Editing a nanobody against a DUF943 family protein

The target was a DUF943 family protein from Enterobacterales.

Target sequence: MKTNLKATLIVLSLFFLTSASYVSWLDSTPVKIIAVHQEENFSEVLVRYFPITDTGKIKWWAKNKELLKNKYTIPSPGSNGNFYINFWDFGEGYKEQGKYDRRCFADMMPLKNCIDKNAVFSVENGRDGSILFTVYDGTYHMESGGEVKKLKTNQINLF

Starting nanobody: QVQLVESVGGLVQPGDSLRLSCAASGPTVSIKVYAWFRQVPGKEREFVSHILSNGITDYADSVEGRFTISRDSAKRTVYLQMNTLAPEDTAAYYCAASTKRTYAFEYPNAYHSWGQGTLVTVSS

Predicted structure:
Amino acid sequence: MKTNLKATLIVLSLFFLTSASYVSWLDSTPVKIIAVHQEENFSEVLVRYFPITDTGKIKWWAKNKELLKNKYTIPSPGSNGNFYINFWDFGEGYKEQGKYDRRCFADMMPLKNCIDKNAVFSVENGRDGSILFTVYDGTYHMESGGEVKKLKTNQINLF
Amino acid sequence: QVQLVESVGGLVQPGDSLRLSCAASGPTVSIKVYAWFRQVPGKEREFVSHILSNGITDYADSVEGRFTISRDSAKRTVYLQMNTLAPEDTAAYYCAASTKRTYAFEYPNAYHSWGQGTLVTVSS
Repeated sequence: MKTNLKATLIVLSLFFLTSASYVSWLDSTPVKIIAVHQEENFSEVLVRYFPITDTGKIKWWAKNKELLKNKYTIPSPGSNGNFYINFWDFGEGYKEQGKYDRRCFADMMPLKNCIDKNAVFSVENGRDGSILFTVYDGTYHMESGGEVKKLKTNQINLF
Repeated sequence: QVQLVESVGGLVQPGDSLRLSCAASGPTVSIKVYAWFRQVPGKEREFVSHILSNGITDYADSVEGRFTISRDSAKRTVYLQMNTLAPEDTAAYYCAASTKRTYAFEYPNAYHSWGQGTLVTVSS
């Protein structure tokens, strides 16, 4: 019993360490910004190698928000101060609309001006000037001090 | 409509340098990005470089370190300095411009104004 339990715990530990190392490697791959499509206070950012963990996504935003501002002029707040930034995995790249429900960009000439709707991350301001992050299974709230808390929201499931 | 006219290209030897220019004319509208593309017959038009109105530049991997894009706002002109030219750089070079703040610069269908193209030949 004890010998079999030790061997089982060792194998499980190696599996978790290997998996953690792989996830860390994926999250550390440099993000490539392919394009930014801007319409009023909405910014659509097309990316490759975006982090796969929630922590990785939020850390990337924190590290790169000045780059986004200086190079791409995002956020681009509206008259009420609101902004919305959506991050899409570029996937197979620009495609024609075809018979699929794709995100198409009117600022490019057709026909290859659409992408598959692979949303990976969103950033918007809250009513109090805080920052809201949307990920696959929830929303995070960042307060003025930089502290981030995960919130549960059913409204993401309704979209 | 903004019109773009490239300088005359040329025939050069491997290792030589050549400078292209592209002058914008027409309505006094703010150009947000200038770009250079190139095309080898039978292939799709390939991104070379762009420069934003705030001076930020980007380059295709195949030309980075050898080519330099620059602009002169007073002359409404963009330049491409091409150093260490190789036979692989032989192509028709096109100037492009956009007045929109869309940043899909590597894609030709993001640009609405184009030059007629100028041939650069690097002898083999």

Every structure was computed, and every outcome came from comparing predicted interfaces rather than from measurement.

The first candidate carried Asp58Glu + Thr102Leu. In the binder's CDR2 loop, Asp58 formed a salt bridge with target Lys71, while Thr102 in CDR3 lay against target His37 and hydrogen-bonded to Asp107. The pair was predicted to improve binding and became the template for further edits. Glu58 kept the bridge, Leu102 traded the hydrogen bond for contact with target Met108, and binder Arg101 gained a backbone hydrogen bond to target Gln38. Added hydrophobic contact may have helped, though neither edit was tested alone.

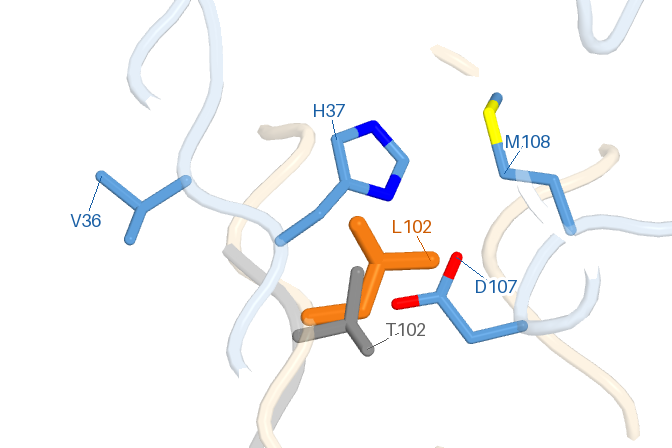
Thr102Leu beside target Val36, His37, Asp107 and Met108, with the old side chain gray, the new one orange and target residues blue. Each close-up shows one of several predicted models, with close polar atoms joined by dashes; the discussion ignores those that don't recur across predictions.

Leu102Lys + Tyr107His + Asn109Gln changed that leucine and two more CDR3 residues. Tyr107 rested on target Phe90, Tyr94 and Met108, and Asn109 hydrogen-bonded to the target backbone at Met109 and Lys112. This was predicted to impair binding severely. No reliable pose emerged, so the contacts could not explain why.

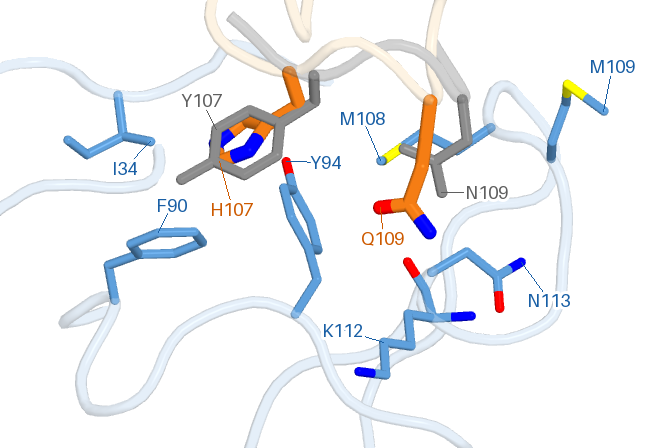
Tyr107His and Asn109Gln near target Phe90, Tyr94, Met109 and Lys112.

Phe105Val + Tyr107Phe removed the tyrosine's hydroxyl and shrank CDR3 Phe105, which grazed target Ile33, Ile34 and Tyr72. Predicted binding was essentially unchanged, and the template stayed. Val105 met target Ala35, while Phe107 kept target Phe90 and Tyr94 and exchanged Met108 for Ile34. The hydroxyl seemed dispensable on this hydrophobic patch.

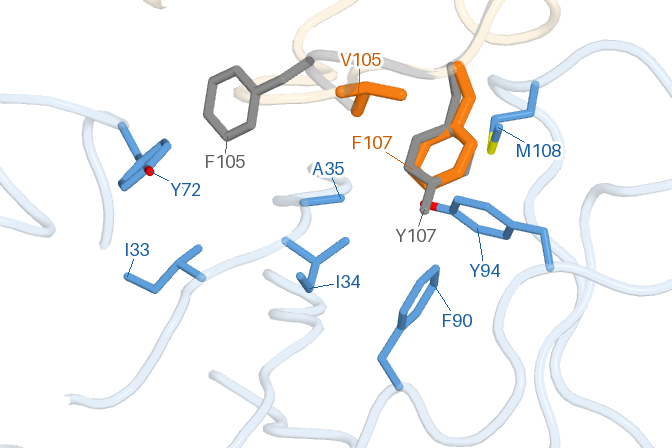
Tyr107Phe and Phe105Val with target Ile34, Ala35, Phe90 and Tyr94.

Next came Ile56Thr + Lys100Gln + Tyr103Gln. CDR2 Ile56 touched target Lys71. In CDR3, Lys100 touched target Asp107, and Tyr103 lay on target Val36 and Tyr72, pairing backbones with Val36. The edits were predicted to impair binding greatly. Gln100 kept its contact, but Thr56 lost steady contact, Gln103 only brushed target Val36, and the backbone bonds of binder residues 101 and 103 vanished. The tyrosine ring had probably helped hold CDR3 against the target strand.

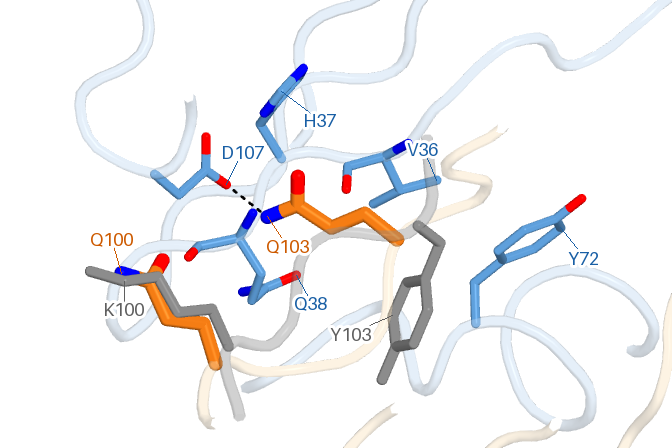
Tyr103Gln and Lys100Gln near target Val36, Tyr72 and Asp107.

Arg101His + Tyr103Leu altered both residues paired with that strand. Besides target Gln38, Arg101 hydrogen-bonded to target Ser76 and the backbone of Tyr72 and Thr73. The combination was predicted to impair binding. Leu103 preserved the tyrosine's contacts, whereas His101 lost the hydrogen bonds, suggesting that arginine's reach and hydrogen-bond donors mattered.

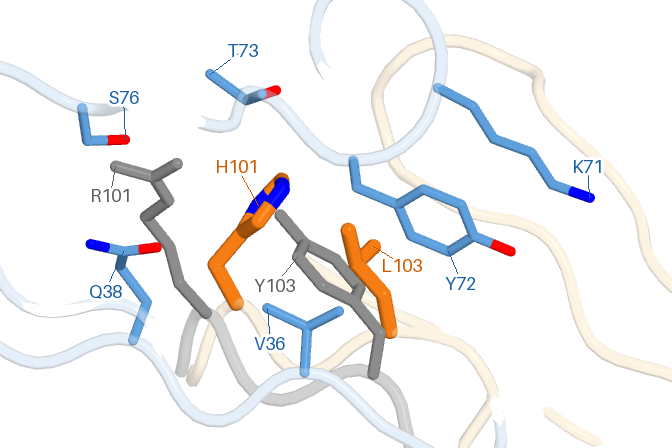
Arg101His and Tyr103Leu with target Val36, Gln38, Tyr72 and Ser76.

In Leu102Trp + His112Ile, the outgoing leucine touched target His37, Asp107 and Met108, and CDR3 His112 touched target Met109. A large impairment of binding was predicted. Trp102 retained only target Asp107, Ile112 had no lasting contact, and binder Arg101 left target Gln38. Tryptophan may have been too bulky here.

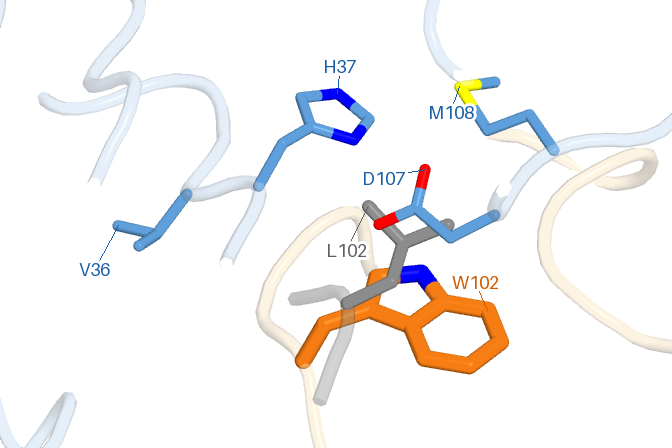
Leu102Trp beside target His37, Asp107 and Met108.

Lys100Tyr + Phe105Arg + Tyr107Phe revisited the lysine on target Asp107, the loosely engaged phenylalanine, and the tyrosine on target Phe90 and Tyr94. Predicted to improve binding, this candidate became the template. Tyr100 lay on target Asp107, Phe107 added target Ile34, and binder Tyr103 reached target Lys71, while Arg105 had no steady partner. Since Tyr107Phe had appeared in a neutral candidate, the other edits may have supplied the gain, but their contacts did not show how.

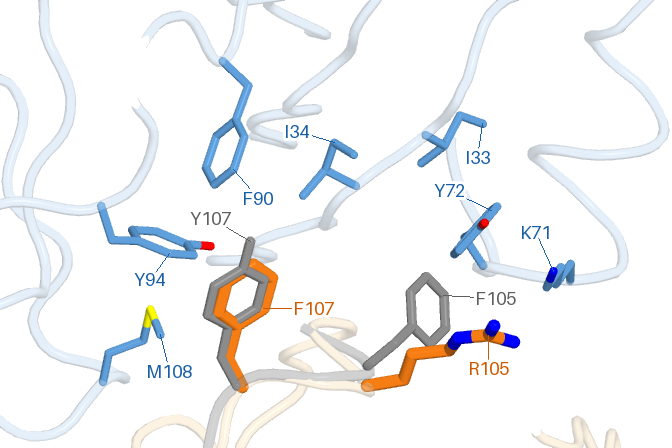
Tyr107Phe and Phe105Arg near target Ile34, Tyr72, Phe90 and Tyr94.

Asn54Arg + Phe107Leu replaced a CDR2 asparagine bonded to the target backbone at Asn70 and Lys71, along with the ring on target Ile34, Phe90 and Tyr94. These edits were predicted to impair binding sharply. Arg54 bonded to target Thr73 instead, and Leu107 touched only target Tyr94. Leucine apparently covered too little of the patch, although the lost CDR2 bonds could also have counted.

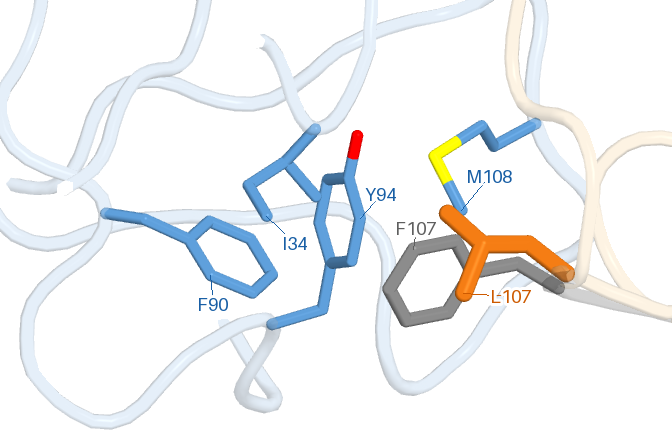
Phe107Leu with target Ile34, Phe90 and Tyr94.

Tyr103Gln + Ala110Gln replaced the tyrosine lying on target Lys71 and Tyr72 and a CDR3 alanine that skimmed target Asp107 and Met108. Binding was predicted to be greatly impaired. The pose was too uncertain to interpret, but both candidates containing Gln103 had now fared badly.

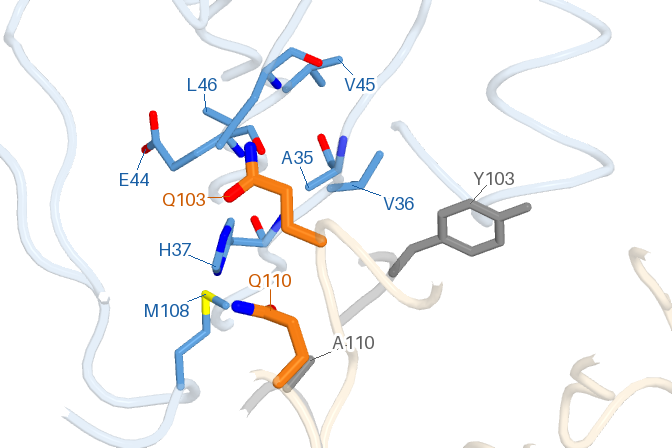
Tyr103Gln and Ala110Gln laid onto the template's pose, near target Ala35, Val36, His37 and Met108.

Tyr103Phe + Asn109Asp edited the same tyrosine and the asparagine bonded to target Met109 and Lys112. The pair was predicted to impair binding heavily. Asp109 disengaged and the pose shifted, with Phe103 pairing backbones with target Ile34 instead of Val36. Aspartate lacks asparagine's side-chain hydrogen-bond donor, which may have released an anchor.

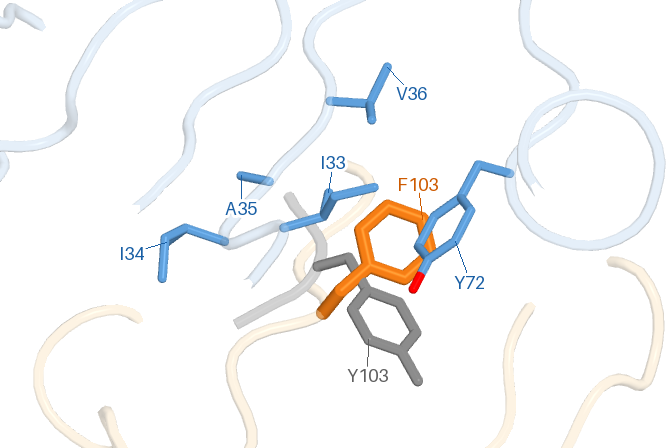
Tyr103Phe near target Ile34, Val36 and Tyr72, with the old binder laid onto the new pose.

Leu52Glu + Leu102Glu + Tyr111Lys introduced charges. CDR2 Leu52 grazed target Lys71, Leu102 sat on target His37 and Asp107, and CDR3 Tyr111 grazed target Met109. The prediction was severely impaired binding, without a dependable pose. Repulsion between Glu102 and target Asp107 was one possible cause.

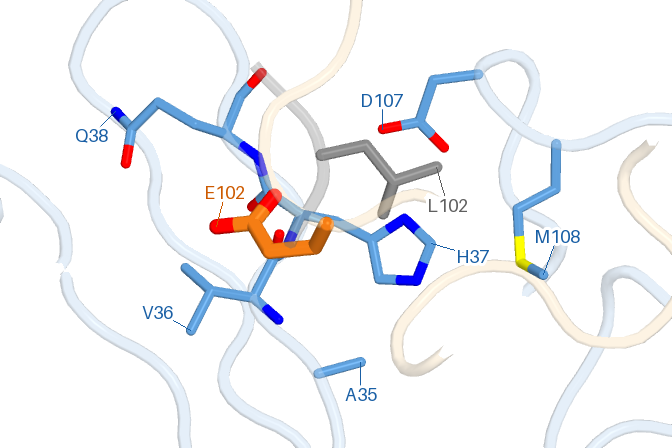
Leu102Glu laid onto the template's pose, beside target His37, Asp107 and Met108.

Arg101Ser + Leu102Phe shortened the arginine bonded to target Gln38 and Ser76 and enlarged its neighbor on target His37 and Asp107. This was predicted to impair binding by a wide margin. Ser101 merely brushed target Asp107, and Phe102 moved to target Tyr72. Lost hydrogen bonds and extra bulk could each have unseated the loop.

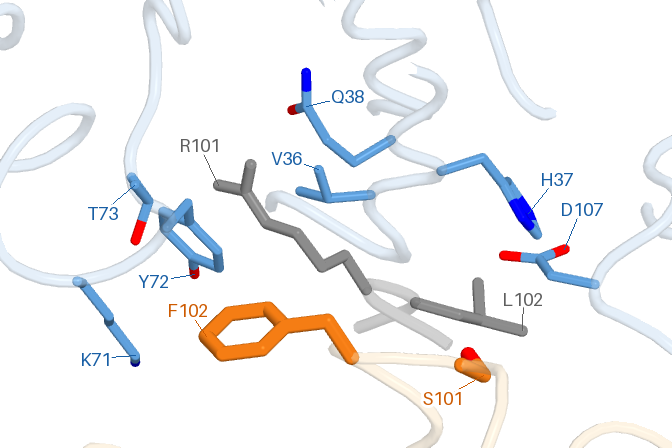
Leu102Phe and Arg101Ser with target His37, Gln38, Tyr72 and Asp107.

Leu102Thr + Tyr103Phe + Phe107Pro changed residues resting on target His37, Tyr72 and Phe90, respectively. Predicted binding was greatly impaired. The nanobody adopted another pose, with Thr102 on target Trp88 and Lys117, Phe103 around target Phe121, and Pro107 on target Phe42. Proline, which has no aromatic ring and constrains the backbone, plausibly disrupted the original fit.

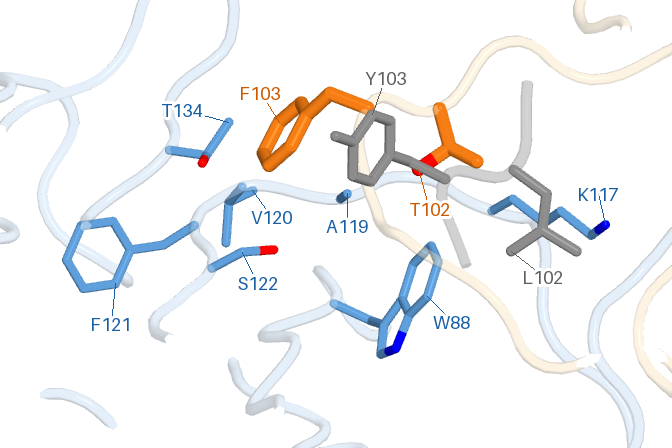
Tyr103Phe and Leu102Thr near target Trp88, Lys117 and Phe121, with the old binder laid onto the new pose.

Leu102Ile + Tyr103Trp reshaped the leucine on target His37 and Asp107 and enlarged the ring on target Lys71 and Tyr72. The edits were predicted to improve binding and entered the template. Ile102 added target Met108, while Trp103 kept the tyrosine's contacts and spread across target Ile33, Ile34 and Ala35. Binder His112 gained target Asp107, though binder Ile56 loosened from target Lys71. Broader hydrophobic coverage by the indole was a likely contributor, but was not tested separately.

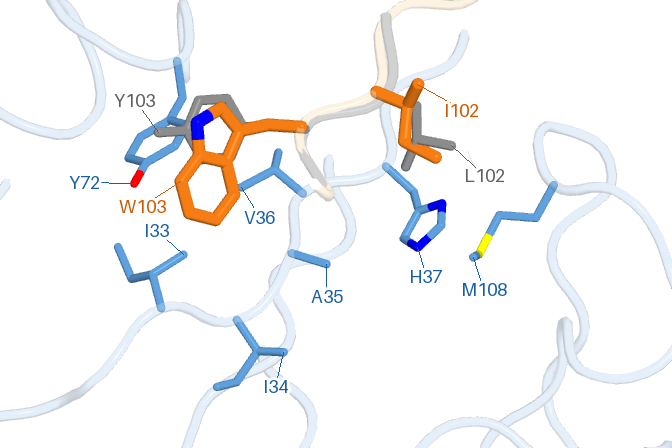
Tyr103Trp and Leu102Ile with target Ile33, Ile34, Ala35, His37, Tyr72 and Met108.

Glu58Ile + Tyr100Asn + Phe107Tyr changed the binder's partners for target Lys71, Asp107 and the Phe90 patch. Together they were predicted to impair binding severely, leaving no trustworthy pose. Earlier templates had accommodated Tyr107, so losing the salt bridge or the ring at 100 seemed the likelier cause.

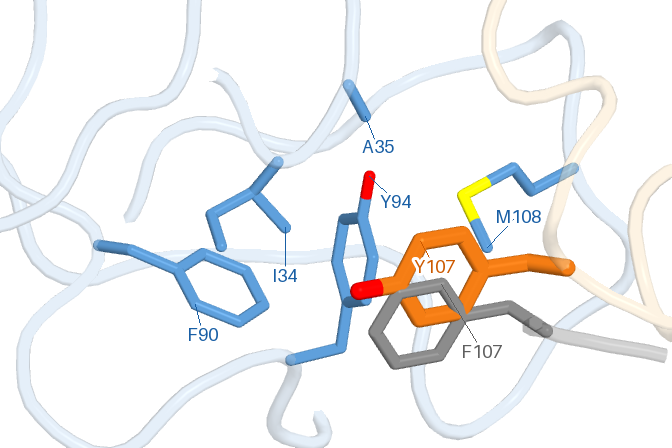
Phe107Tyr beside target Ile34, Phe90 and Tyr94.

In Asn54Pro + Ile56Val + Tyr111Leu, the asparagine had bonded to the backbone of target Lys71, the isoleucine had skimmed target Asn70 and Lys71, and the tyrosine had grazed target Met109. A major impairment of binding was predicted. The pose changed, leaving Pro54 and Val56 without steady partners and Leu111 making a backbone hydrogen bond to target Thr153. Losing the CDR2 hydrogen bond may have let the nanobody reorient.

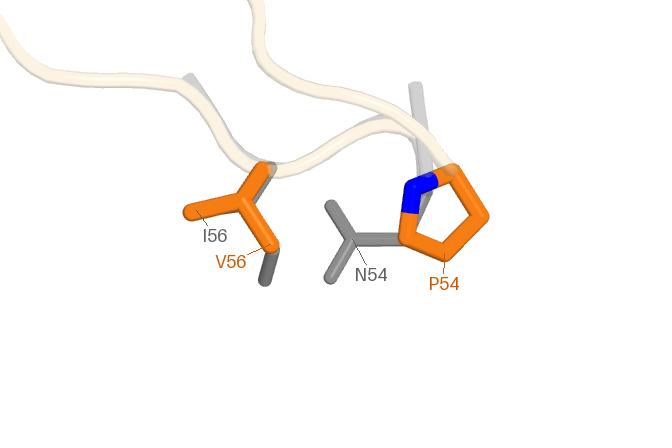
Asn54Pro and Ile56Val, with the old binder laid onto the new pose and no target residue near enough to draw.

Ala104Phe + His112Lys replaced a CDR3 alanine lightly touching target Ile34 and Ala35 and the histidine on target Asp107 and Met109. This candidate was predicted to impair binding strongly. With no credible pose, crowding by Phe104 remained only a guess.

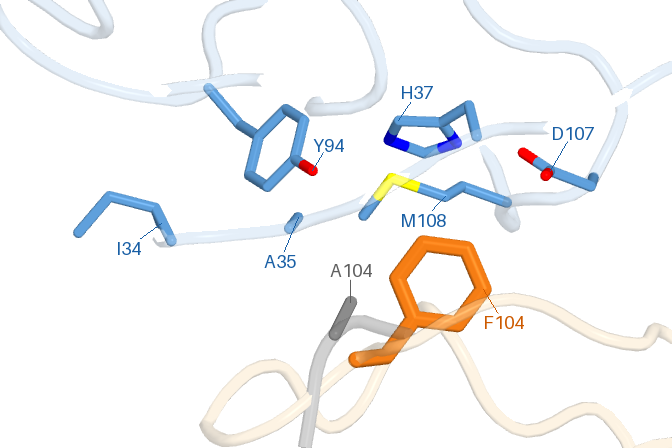
Ala104Phe near target Ile34, Ala35 and Met108.

Glu58Asp + Asn109His shortened the acid bridging to target Lys71 and replaced the asparagine bonded to target Met109 and Lys112. The pair was predicted to impair binding. His109 kept backbone pairing with target Met109 and a bond to Lys112, but lost the side-chain bond to Met109. Asp58 lost the salt bridge, although it had formed one in the starting design, so shorter reach alone seemed an incomplete explanation.

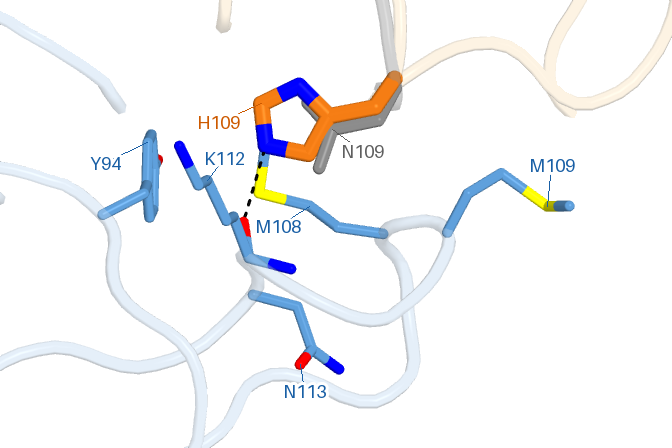
Asn109His with target Met108, Met109 and Lys112.

The best design was the template carrying Asp58Glu + Lys100Tyr + Thr102Ile + Tyr103Trp + Phe105Arg + Tyr107Phe. These edits were predicted to improve binding greatly over the start, with a confidently modelled interface.

Final nanobody: QVQLVESVGGLVQPGDSLRLSCAASGPTVSIKVYAWFRQVPGKEREFVSHILSNGITEYADSVEGRFTISRDSAKRTVYLQMNTLAPEDTAAYYCAASTYRIWAREFPNAYHSWGQGTLVTVSS

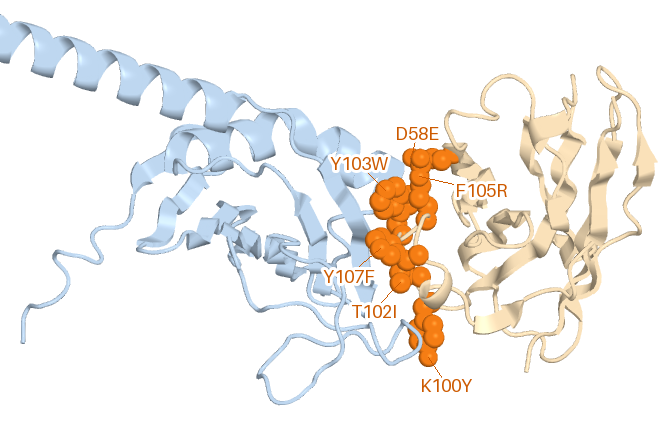
The final complex, with the target pale blue, the binder pale orange and side chains that differ from the start as orange spheres.

The predictions favored a CDR3 whose backbone paired with target Val36 and Gln38. Along that stretch they preferred Arg101 for its far-reaching hydrogen bonds, isoleucine or leucine at 102 against target His37, Asp107 and Met108, and Trp103 spanning target Ile33 to Ala35, Lys71 and Tyr72. They also favored an aromatic ring at binder 107 on target Ile34, Phe90 and Tyr94, and binder Asn109 on the target backbone at Met109 and Lys112. Binder Tyr100 and His112 both met target Asp107, while Asn54 and Glu58 in CDR2 held target Lys71 by its backbone and its charge.

Because edits always came in groups, each preference was an inference. Within that limit, the predictions favored avoiding shorter residues at binder position 101, charged or aromatic ones at 102, glutamine at 103, leucine, proline or histidine at 107, and replacements for Asn54, Asn109, His112 or the acid at 58.